# Designing a minibinder for Wag31

The target is the cell wall synthesis protein Wag31, from Microbacteriaceae.

Target sequence: MTFPRARKGRPGYDIDEVEDFLEDARRAYTADPSGAGGIDADSIRTTAFSMRKGGYSTTHVDAALERLEDAFAARERERRIAEQGDEAWYAEARATAQAILDRSVRPAGKRFARVSVFTLGYSVRDVDAFADRIAGYFQSGTALTPEDVRTVAFRPQRGGYRESQVDYLLDTVTRVMLAVR

Starting binder: MAVLSLSEFRYKYGNFEPYQLMRKIVYRKDILKEFPNDPEIRKDAKERIAVLIELLSKKDPNAKEKVKKI

The two are predicted to dock like this:
Amino acid sequence: MTFPRARKGRPGYDIDEVEDFLEDARRAYTADPSGAGGIDADSIRTTAFSMRKGGYSTTHVDAALERLEDAFAARERERRIAEQGDEAWYAEARATAQAILDRSVRPAGKRFARVSVFTLGYSVRDVDAFADRIAGYFQSGTALTPEDVRTVAFRPQRGGYRESQVDYLLDTVTRVMLAVR
Amino acid sequence: MAVLSLSEFRYKYGNFEPYQLMRKIVYRKDILKEFPNDPEIRKDAKERIAVLIELLSKKDPNAKEKVKKI
């Protein structure tokens, strides 16, 4: 598998490191469906490469890693269903989704703890608007992707929502979305 | 919540994923944009951005370039 090179004068990912990792991941995906080979969605998500002049485009490689991560997550779901049964797997995912929904449908301004007015938190308006999108996804299947959740940004606000609570919910949403794909 | 020292901040986020670290950087860059005349807020945000870039660089050698794009 090859990728476009970084633009002239800009560094890209080390070609050998990218190719070695993707070959290892491909081999692990095809040869070890159990996941015991040490490569899983989490390891793909945490993989980093050295930067080199003339290396692969980071944008294209990052997109491929996201697709690879999604493939491993789907395999993990299938394997856990085979080991634990469909009902147990979906019950756990459903319970997690319900917890996310319960938080997301709380009254505006009351979805997370507020920091003091002397401290900056996330904009309440921005978070509430995104929480409404999350609720729509889980209630009605309204469009929302893991990328939307990973890249959402909120403005700073004195007395806003506690950063750690909001971040935890967003990360939980991402995990559930990938678990039921 | 209690204000974390830079050392506590580095420890807490040391194993966070690149996208999580990037979200925290984006937020603090927005703090710099929204508070151009508050030296204490700006100093704190700049210090924590530096820590976050350090952590991100351990996981993504292209960290500085990615941060410049946002």

Every structure and outcome here is a model's prediction of the interface, not a laboratory measurement.

## Helix 2 and the surrounding loops

Round 1. What does E17→N/D38→N, in the binder's loops, do to the starting design, our first baseline?

Prediction: The calculation strongly disfavors it. Binder E17 only grazed target T46, while D38 formed a salt bridge with target R158. Both mutations remove a negative charge, but the variant has no reliable pose to show which matters.

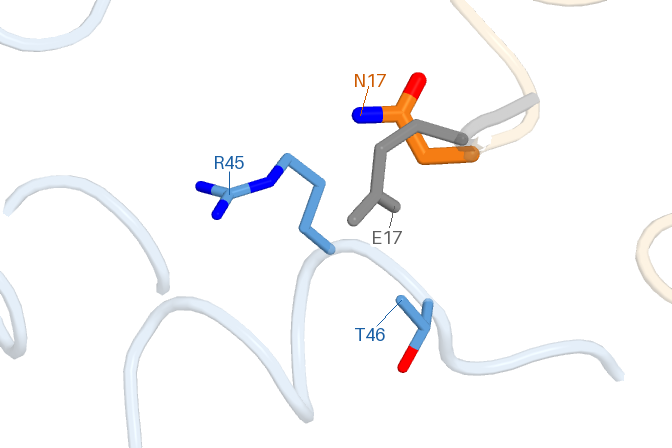
E17→N on the earlier pose near target R45 and T46, with the old side chain gray, the new one orange and target residues blue. Only one of the repeated predictions is pictured each time, with dashes for its possible hydrogen bonds; only those that persist from model to model count as bonds in the text.

Round 2. How does the binder fare with E17→G/K24→E/D30→E?

Prediction: Predicted affinity is much lower, and the binding mode is uncertain. Binder E17 and D30 were peripheral, but K24, on helix 2, paired with target E163 and D167. Glutamate there would plausibly repel those acids.

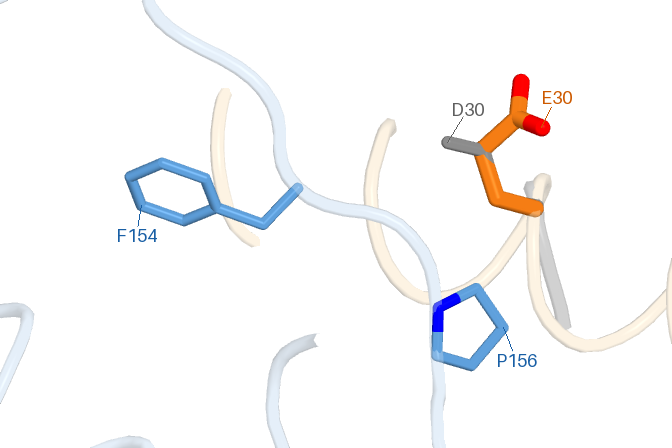
D30→E on the earlier pose, beside target F154 and P156.

Round 3. What follows from M1→A/K24→D?

Prediction: The pair is predicted to impair binding severely, and no dependable pose emerges. Binder M1 merely brushed target R162, so suspicion falls on replacing K24 with another acid. The starting design remains the baseline.

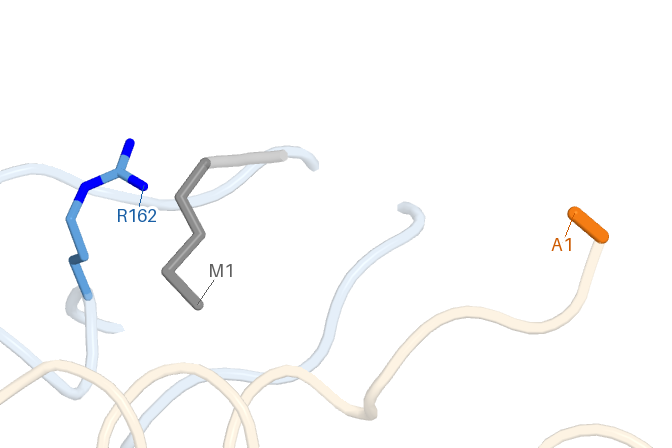
M1→A on the earlier pose, near target R162.

## The aromatic site and the acidic patch

Round 4. What is the effect of Y27→F/D60→A/N62→W?

Prediction: The calculation favors this variant, which becomes the baseline. On helix 2, binder F27 loses tyrosine's hydrogen bond to the target G121 backbone but still packs against target G121, Y122, P156 and E163. In a binder loop, A60 makes no steady contact, while W62 gains packing on target Y13 and A48. Either ring could explain the gain.

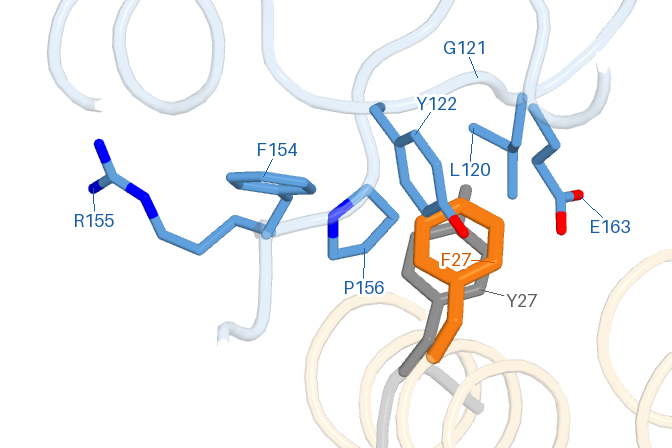
Y27→F among target G121, Y122, P156 and E163.

Round 5. How does helix 2 respond to R23→H/R28→N?

Prediction: Predicted affinity falls sharply. Binder R23 formed salt bridges with target D167 and D171 and lay against L170. Histidine, shorter and mostly neutral, instead hydrogen-bonds to the target backbone at V149, R150 and V152. Binder N28 loses arginine's pairing with target E163, the pose shifts, and binder Q20 leaves target D171. Backbone bonds seem a poor substitute for charge pairing.

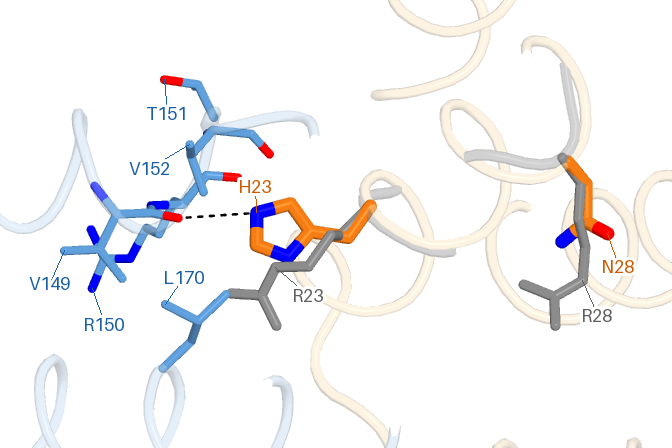
R23→H/R28→N near target V149, R150, V152 and L170, with the old binder laid onto the new pose.

Round 6. What happens with K24→L/K59→E?

Prediction: This is heavily disfavored by the calculation, which cannot place the binder reliably. Binder K59, on helix 3, hardly reached target T46. Leucine at 24 cannot pair with target E163 or D167, suggesting that the site needs a positive charge and that avoiding acids is not enough.

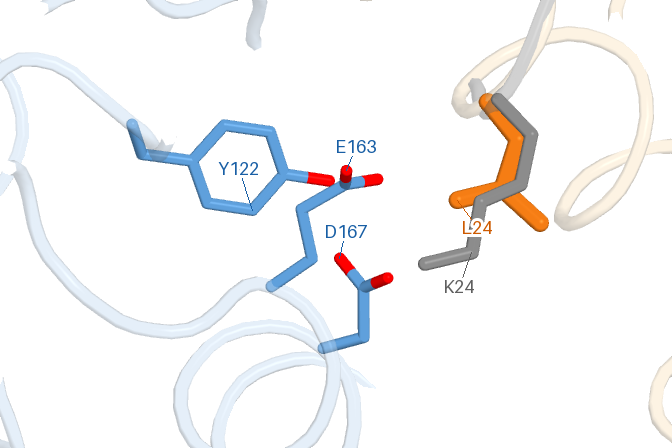
K24→L on the earlier pose, near target Y122, E163 and D167.

Round 7. Where does V3→L/F27→Y lead?

Prediction: Predicted affinity is far lower. Binder position 3 loses only a glancing contact with target T119, while Y27 keeps the ring packing and regains its bond to the target G121 backbone. The contacts do not explain the drop. Together with round 4, it hints that phenylalanine suits this site better, though neither round isolates the swap.

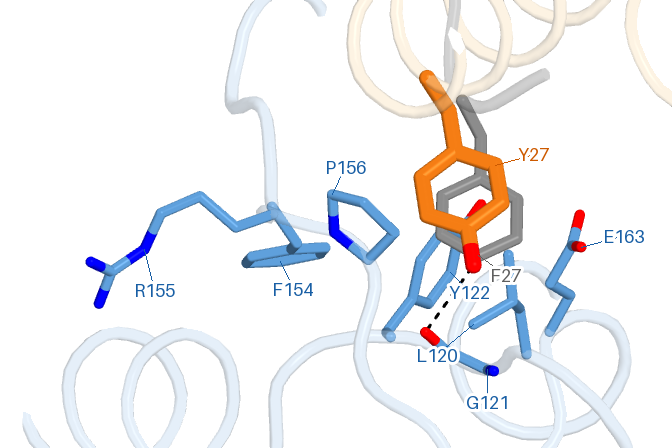
F27→Y among target G121, Y122, P156 and E163.

Round 8. What does R23→N/I31→E do on helix 2?

Prediction: It is predicted to impair binding greatly, leaving the pose unresolved. Asparagine lacks the reach and charge that binder R23 offered target D167 and D171. Glutamate brings a charge to where binder I31 covered the nonpolar target L120 and P156. Either could be costly.

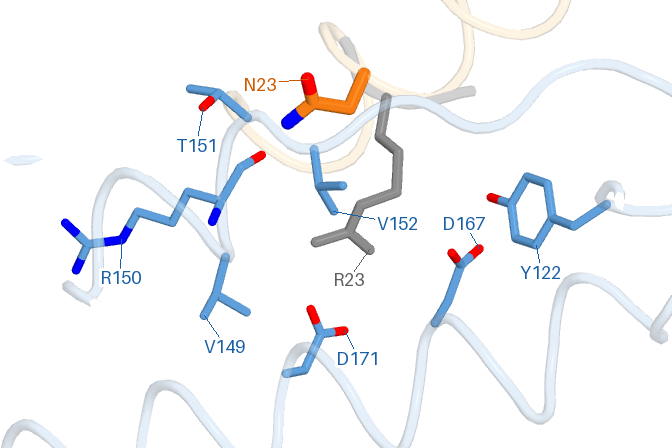
R23→N on the earlier pose, near target R150, D167 and D171.

## The rim and the hydrophobic patch

Round 9. How does A2→D/A60→D, in the binder's loops, compare with the baseline?

Prediction: Predicted affinity is higher, and this becomes the baseline. Neither alanine had a steady contact, nor does the restored D60. Binder D2 lands near the like-charged target E163, so the contacts leave the gain unexplained.

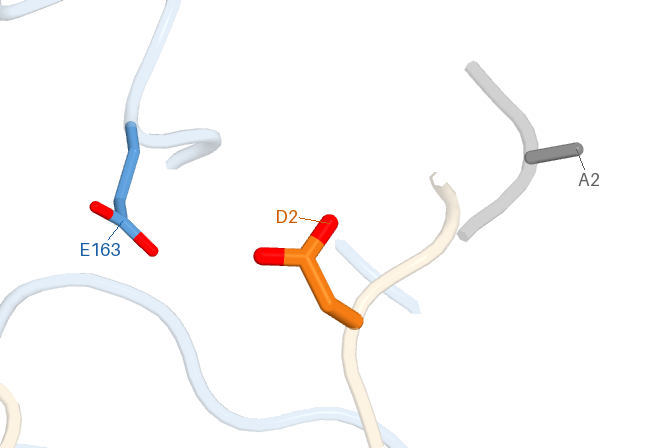
A2→D near target E163, with the old binder laid onto the new pose.

Round 10. What comes of Y19→E/I31→Q?

Prediction: The calculation disfavors it by a wide margin. Binder E19 gains a salt bridge with target R150 but loses tyrosine's hydrogen bond to target D171, from which binder R23 also disengages. Binder Q31 still lies on target L120 and P156, though its polar amide is probably a poorer match. A new salt bridge need not mean a better interface.

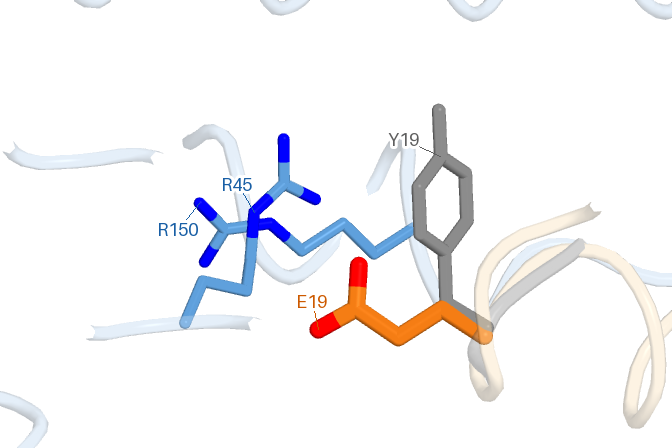
Y19→E near target R45 and R150, with the old binder laid onto the new pose.

Round 11. What is the result of M1→E/D30→L?

Prediction: The pair is predicted to improve binding and is carried into the baseline. Binder L30, on helix 2, lightly skirts target residues A153 to P156, while E1 has no steady contact. The pose shifts, and binder D2 no longer sits close to target E163. Relief of that repulsion, or a less polar rim, may help.

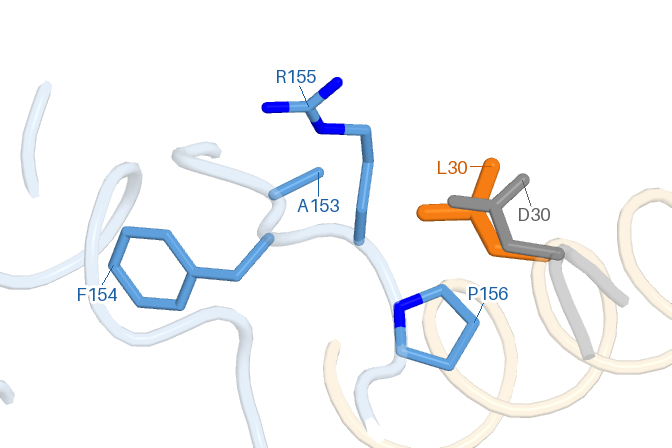
D30→L alongside target A153, F154, R155 and P156.

Round 12. How does D38→K/I41→K fare?

Prediction: Predicted affinity is about the same, so the baseline stays. The binder loses D38's salt bridge, and both lysines sit near the positive target R158. Binder K41, on helix 3, still packs on target L120, presumably through its hydrocarbon stem. The bridge appears dispensable, so its loss alone is unlikely to explain round 1.

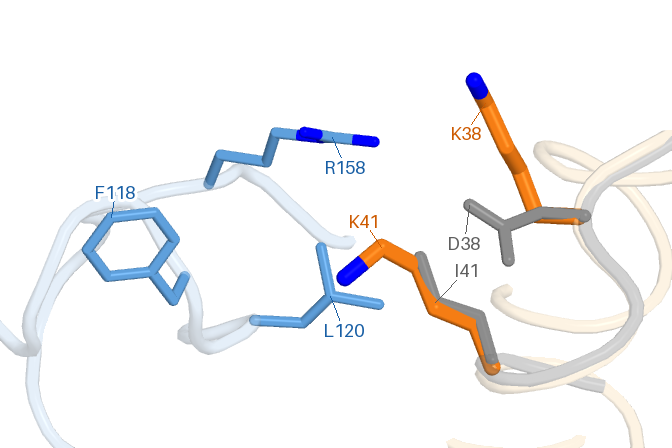
D38→K/I41→K near target F118, L120 and R158, with the old binder laid onto the new pose.

## The helix 2 face and its neighbors

Round 13. What does Q20→E/R23→E do?

Prediction: The calculation strongly disfavors it. Binder E20 trades glutamine's hydrogen bond to target D171 for likely repulsion. Binder E23 abandons arginine's salt bridges and only skims target R150 and T151. Binder Y19 also loses its bond to D171, suggesting that these neighbors work as a network.

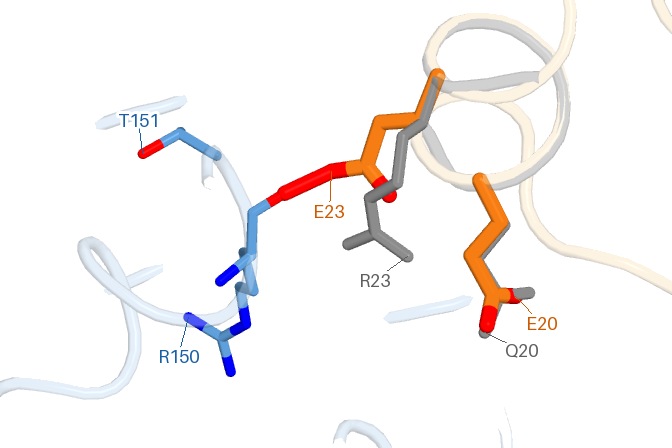
Q20→E/R23→E near target R150 and T151, with the old binder laid onto the new pose.

Round 14. What about E17→L/W62→N?

Prediction: Predicted binding is essentially unchanged, and the baseline is kept. The pose shifts and binder L17 packs against target R45. Binder W62 has no steady contact in this baseline, and neither does its replacement. The tryptophan looks unnecessary here, which lends indirect support to F27 as the useful mutation in round 4.

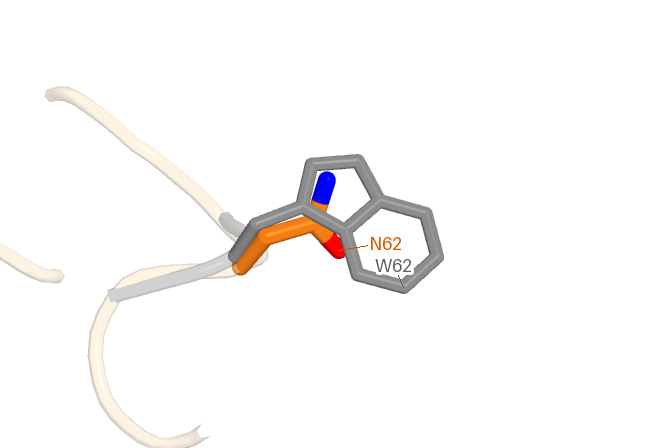
W62→N, with the old binder laid onto the new pose and no target residue close enough to draw.

Round 15. How does K12→L/F27→T compare?

Prediction: Predicted affinity drops steeply. Binder K12, on helix 1, had only a faint contact with target S164. Binder T27 still reaches target Y122 but loses the ring's packing on G121, P156 and E163, so threonine is probably too small.

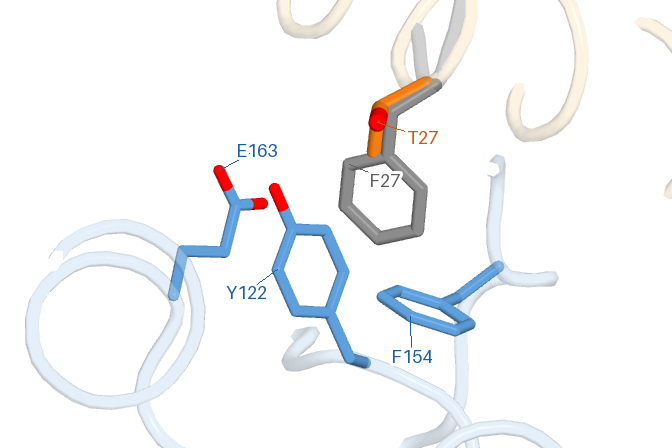
F27→T near target Y122, F154 and E163, with the old binder laid onto the new pose.

Round 16. What follows from E1→K/I31→V?

Prediction: The calculation shows no clear preference, so the baseline stands. Binder position 1 has no steady contact with either charge, and V31 preserves the packing on target L120 and P156. Elsewhere, binder D2 bonds to the target S116 backbone and binder E17 pairs with target R45. A smaller nonpolar residue seems acceptable at 31.

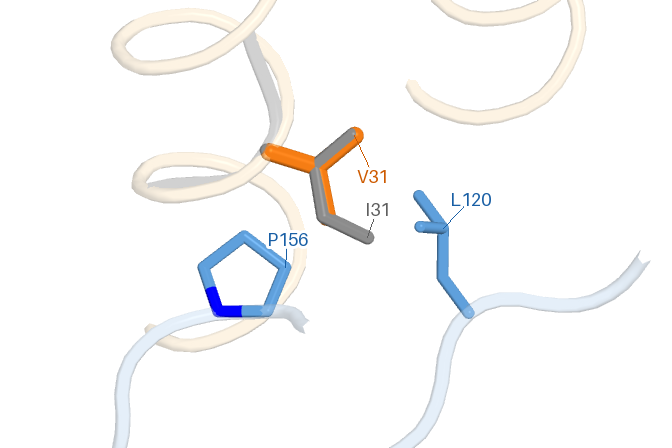
I31→V against target L120 and P156, with the old binder laid onto the new pose.

Round 17. What is the effect of K12→H/R28→Y?

Prediction: Predicted affinity is lower. Binder H12 makes no steady contact, and Y28 only brushes target E163, arginine's former partner. Binder R23 also loses its salt bridge to target D167. New hydrogen bonds from binder R23 to the target V149 backbone and from binder K24 to target Y122 apparently do not compensate.

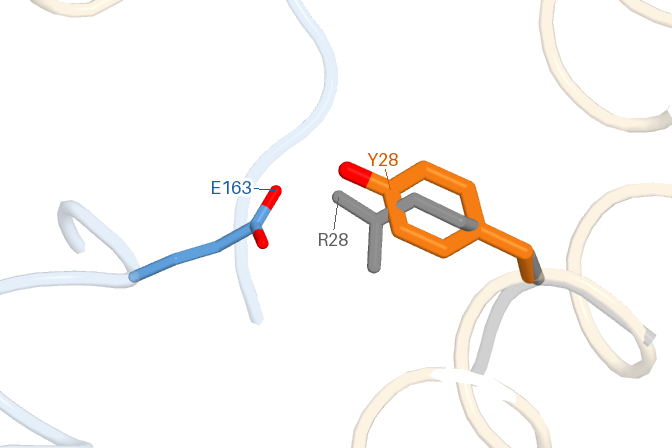
R28→Y near target E163, with the old binder laid onto the new pose.

Round 18. What happens with R23→M/F27→L/R28→K?

Prediction: The trio is predicted to impair binding badly, with no trustworthy pose. Binder K28 keeps a positive charge, but M23 cannot form salt bridges with target D167 or D171, and L27 lacks the ring that lay against target Y122 and P156. Their separate effects are unknown.

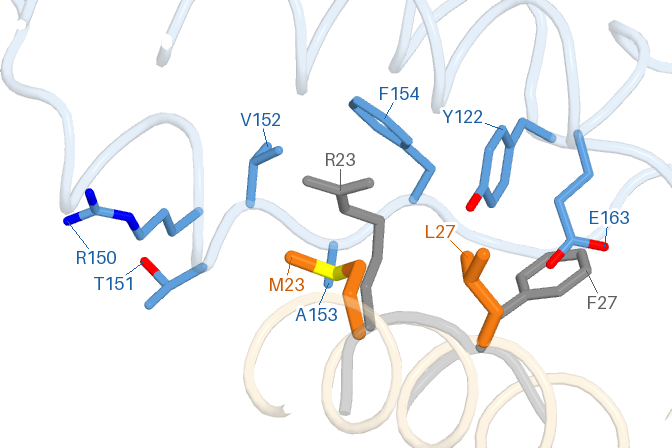
R23→M/F27→L on the earlier pose, near target Y122, R150, F154 and E163.

## What Wag31 wants from a binder

The best design is the round 11 baseline, carrying M1→E/A2→D/Y27→F/D30→L/N62→W relative to the start. Its predicted affinity is much higher, and its modelled interface is confident. In that model, binder D2 pairs with target R162, and binder K24 pairs with target D167 but no longer E163.

Final binder: EDVLSLSEFRYKYGNFEPYQLMRKIVFRKLILKEFPNDPEIRKDAKERIAVLIELLSKKDPWAKEKVKKI

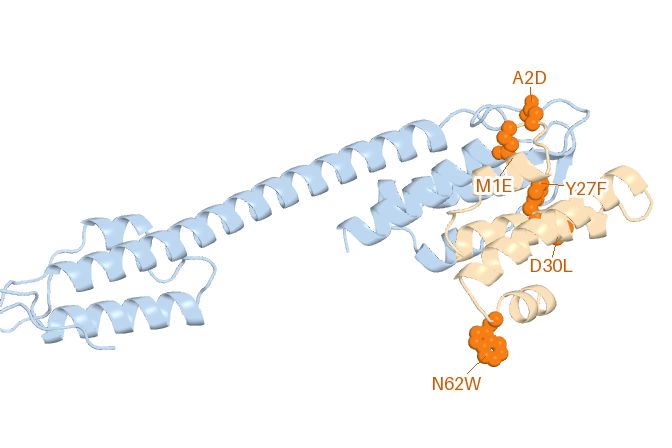
The final complex, with the target pale blue, the binder pale orange and side chains that differ from the start as orange spheres.

The predictions favor an interface carried by helix 2, although no mutation was tested alone. Long, positive side chains at binder positions 23, 24 and 28 suit the target's acidic E163, D167 and D171. Binder Y19 and Q20 add hydrogen bonds to D171.

Next to that patch, the calculations prefer an aromatic ring at binder position 27, apparently phenylalanine, against target G121, Y122 and P156. Position 31 suits isoleucine or valine over target L120 and P156, which binder F35, never varied, also covers. Binder positions 1, 41 and 62 look more tolerant, and 38 accepts lysine.

The predictions argue against acids facing the acidic patch, neutral replacements for its basic partners, nonaromatic residues at 27 and polar ones at 31.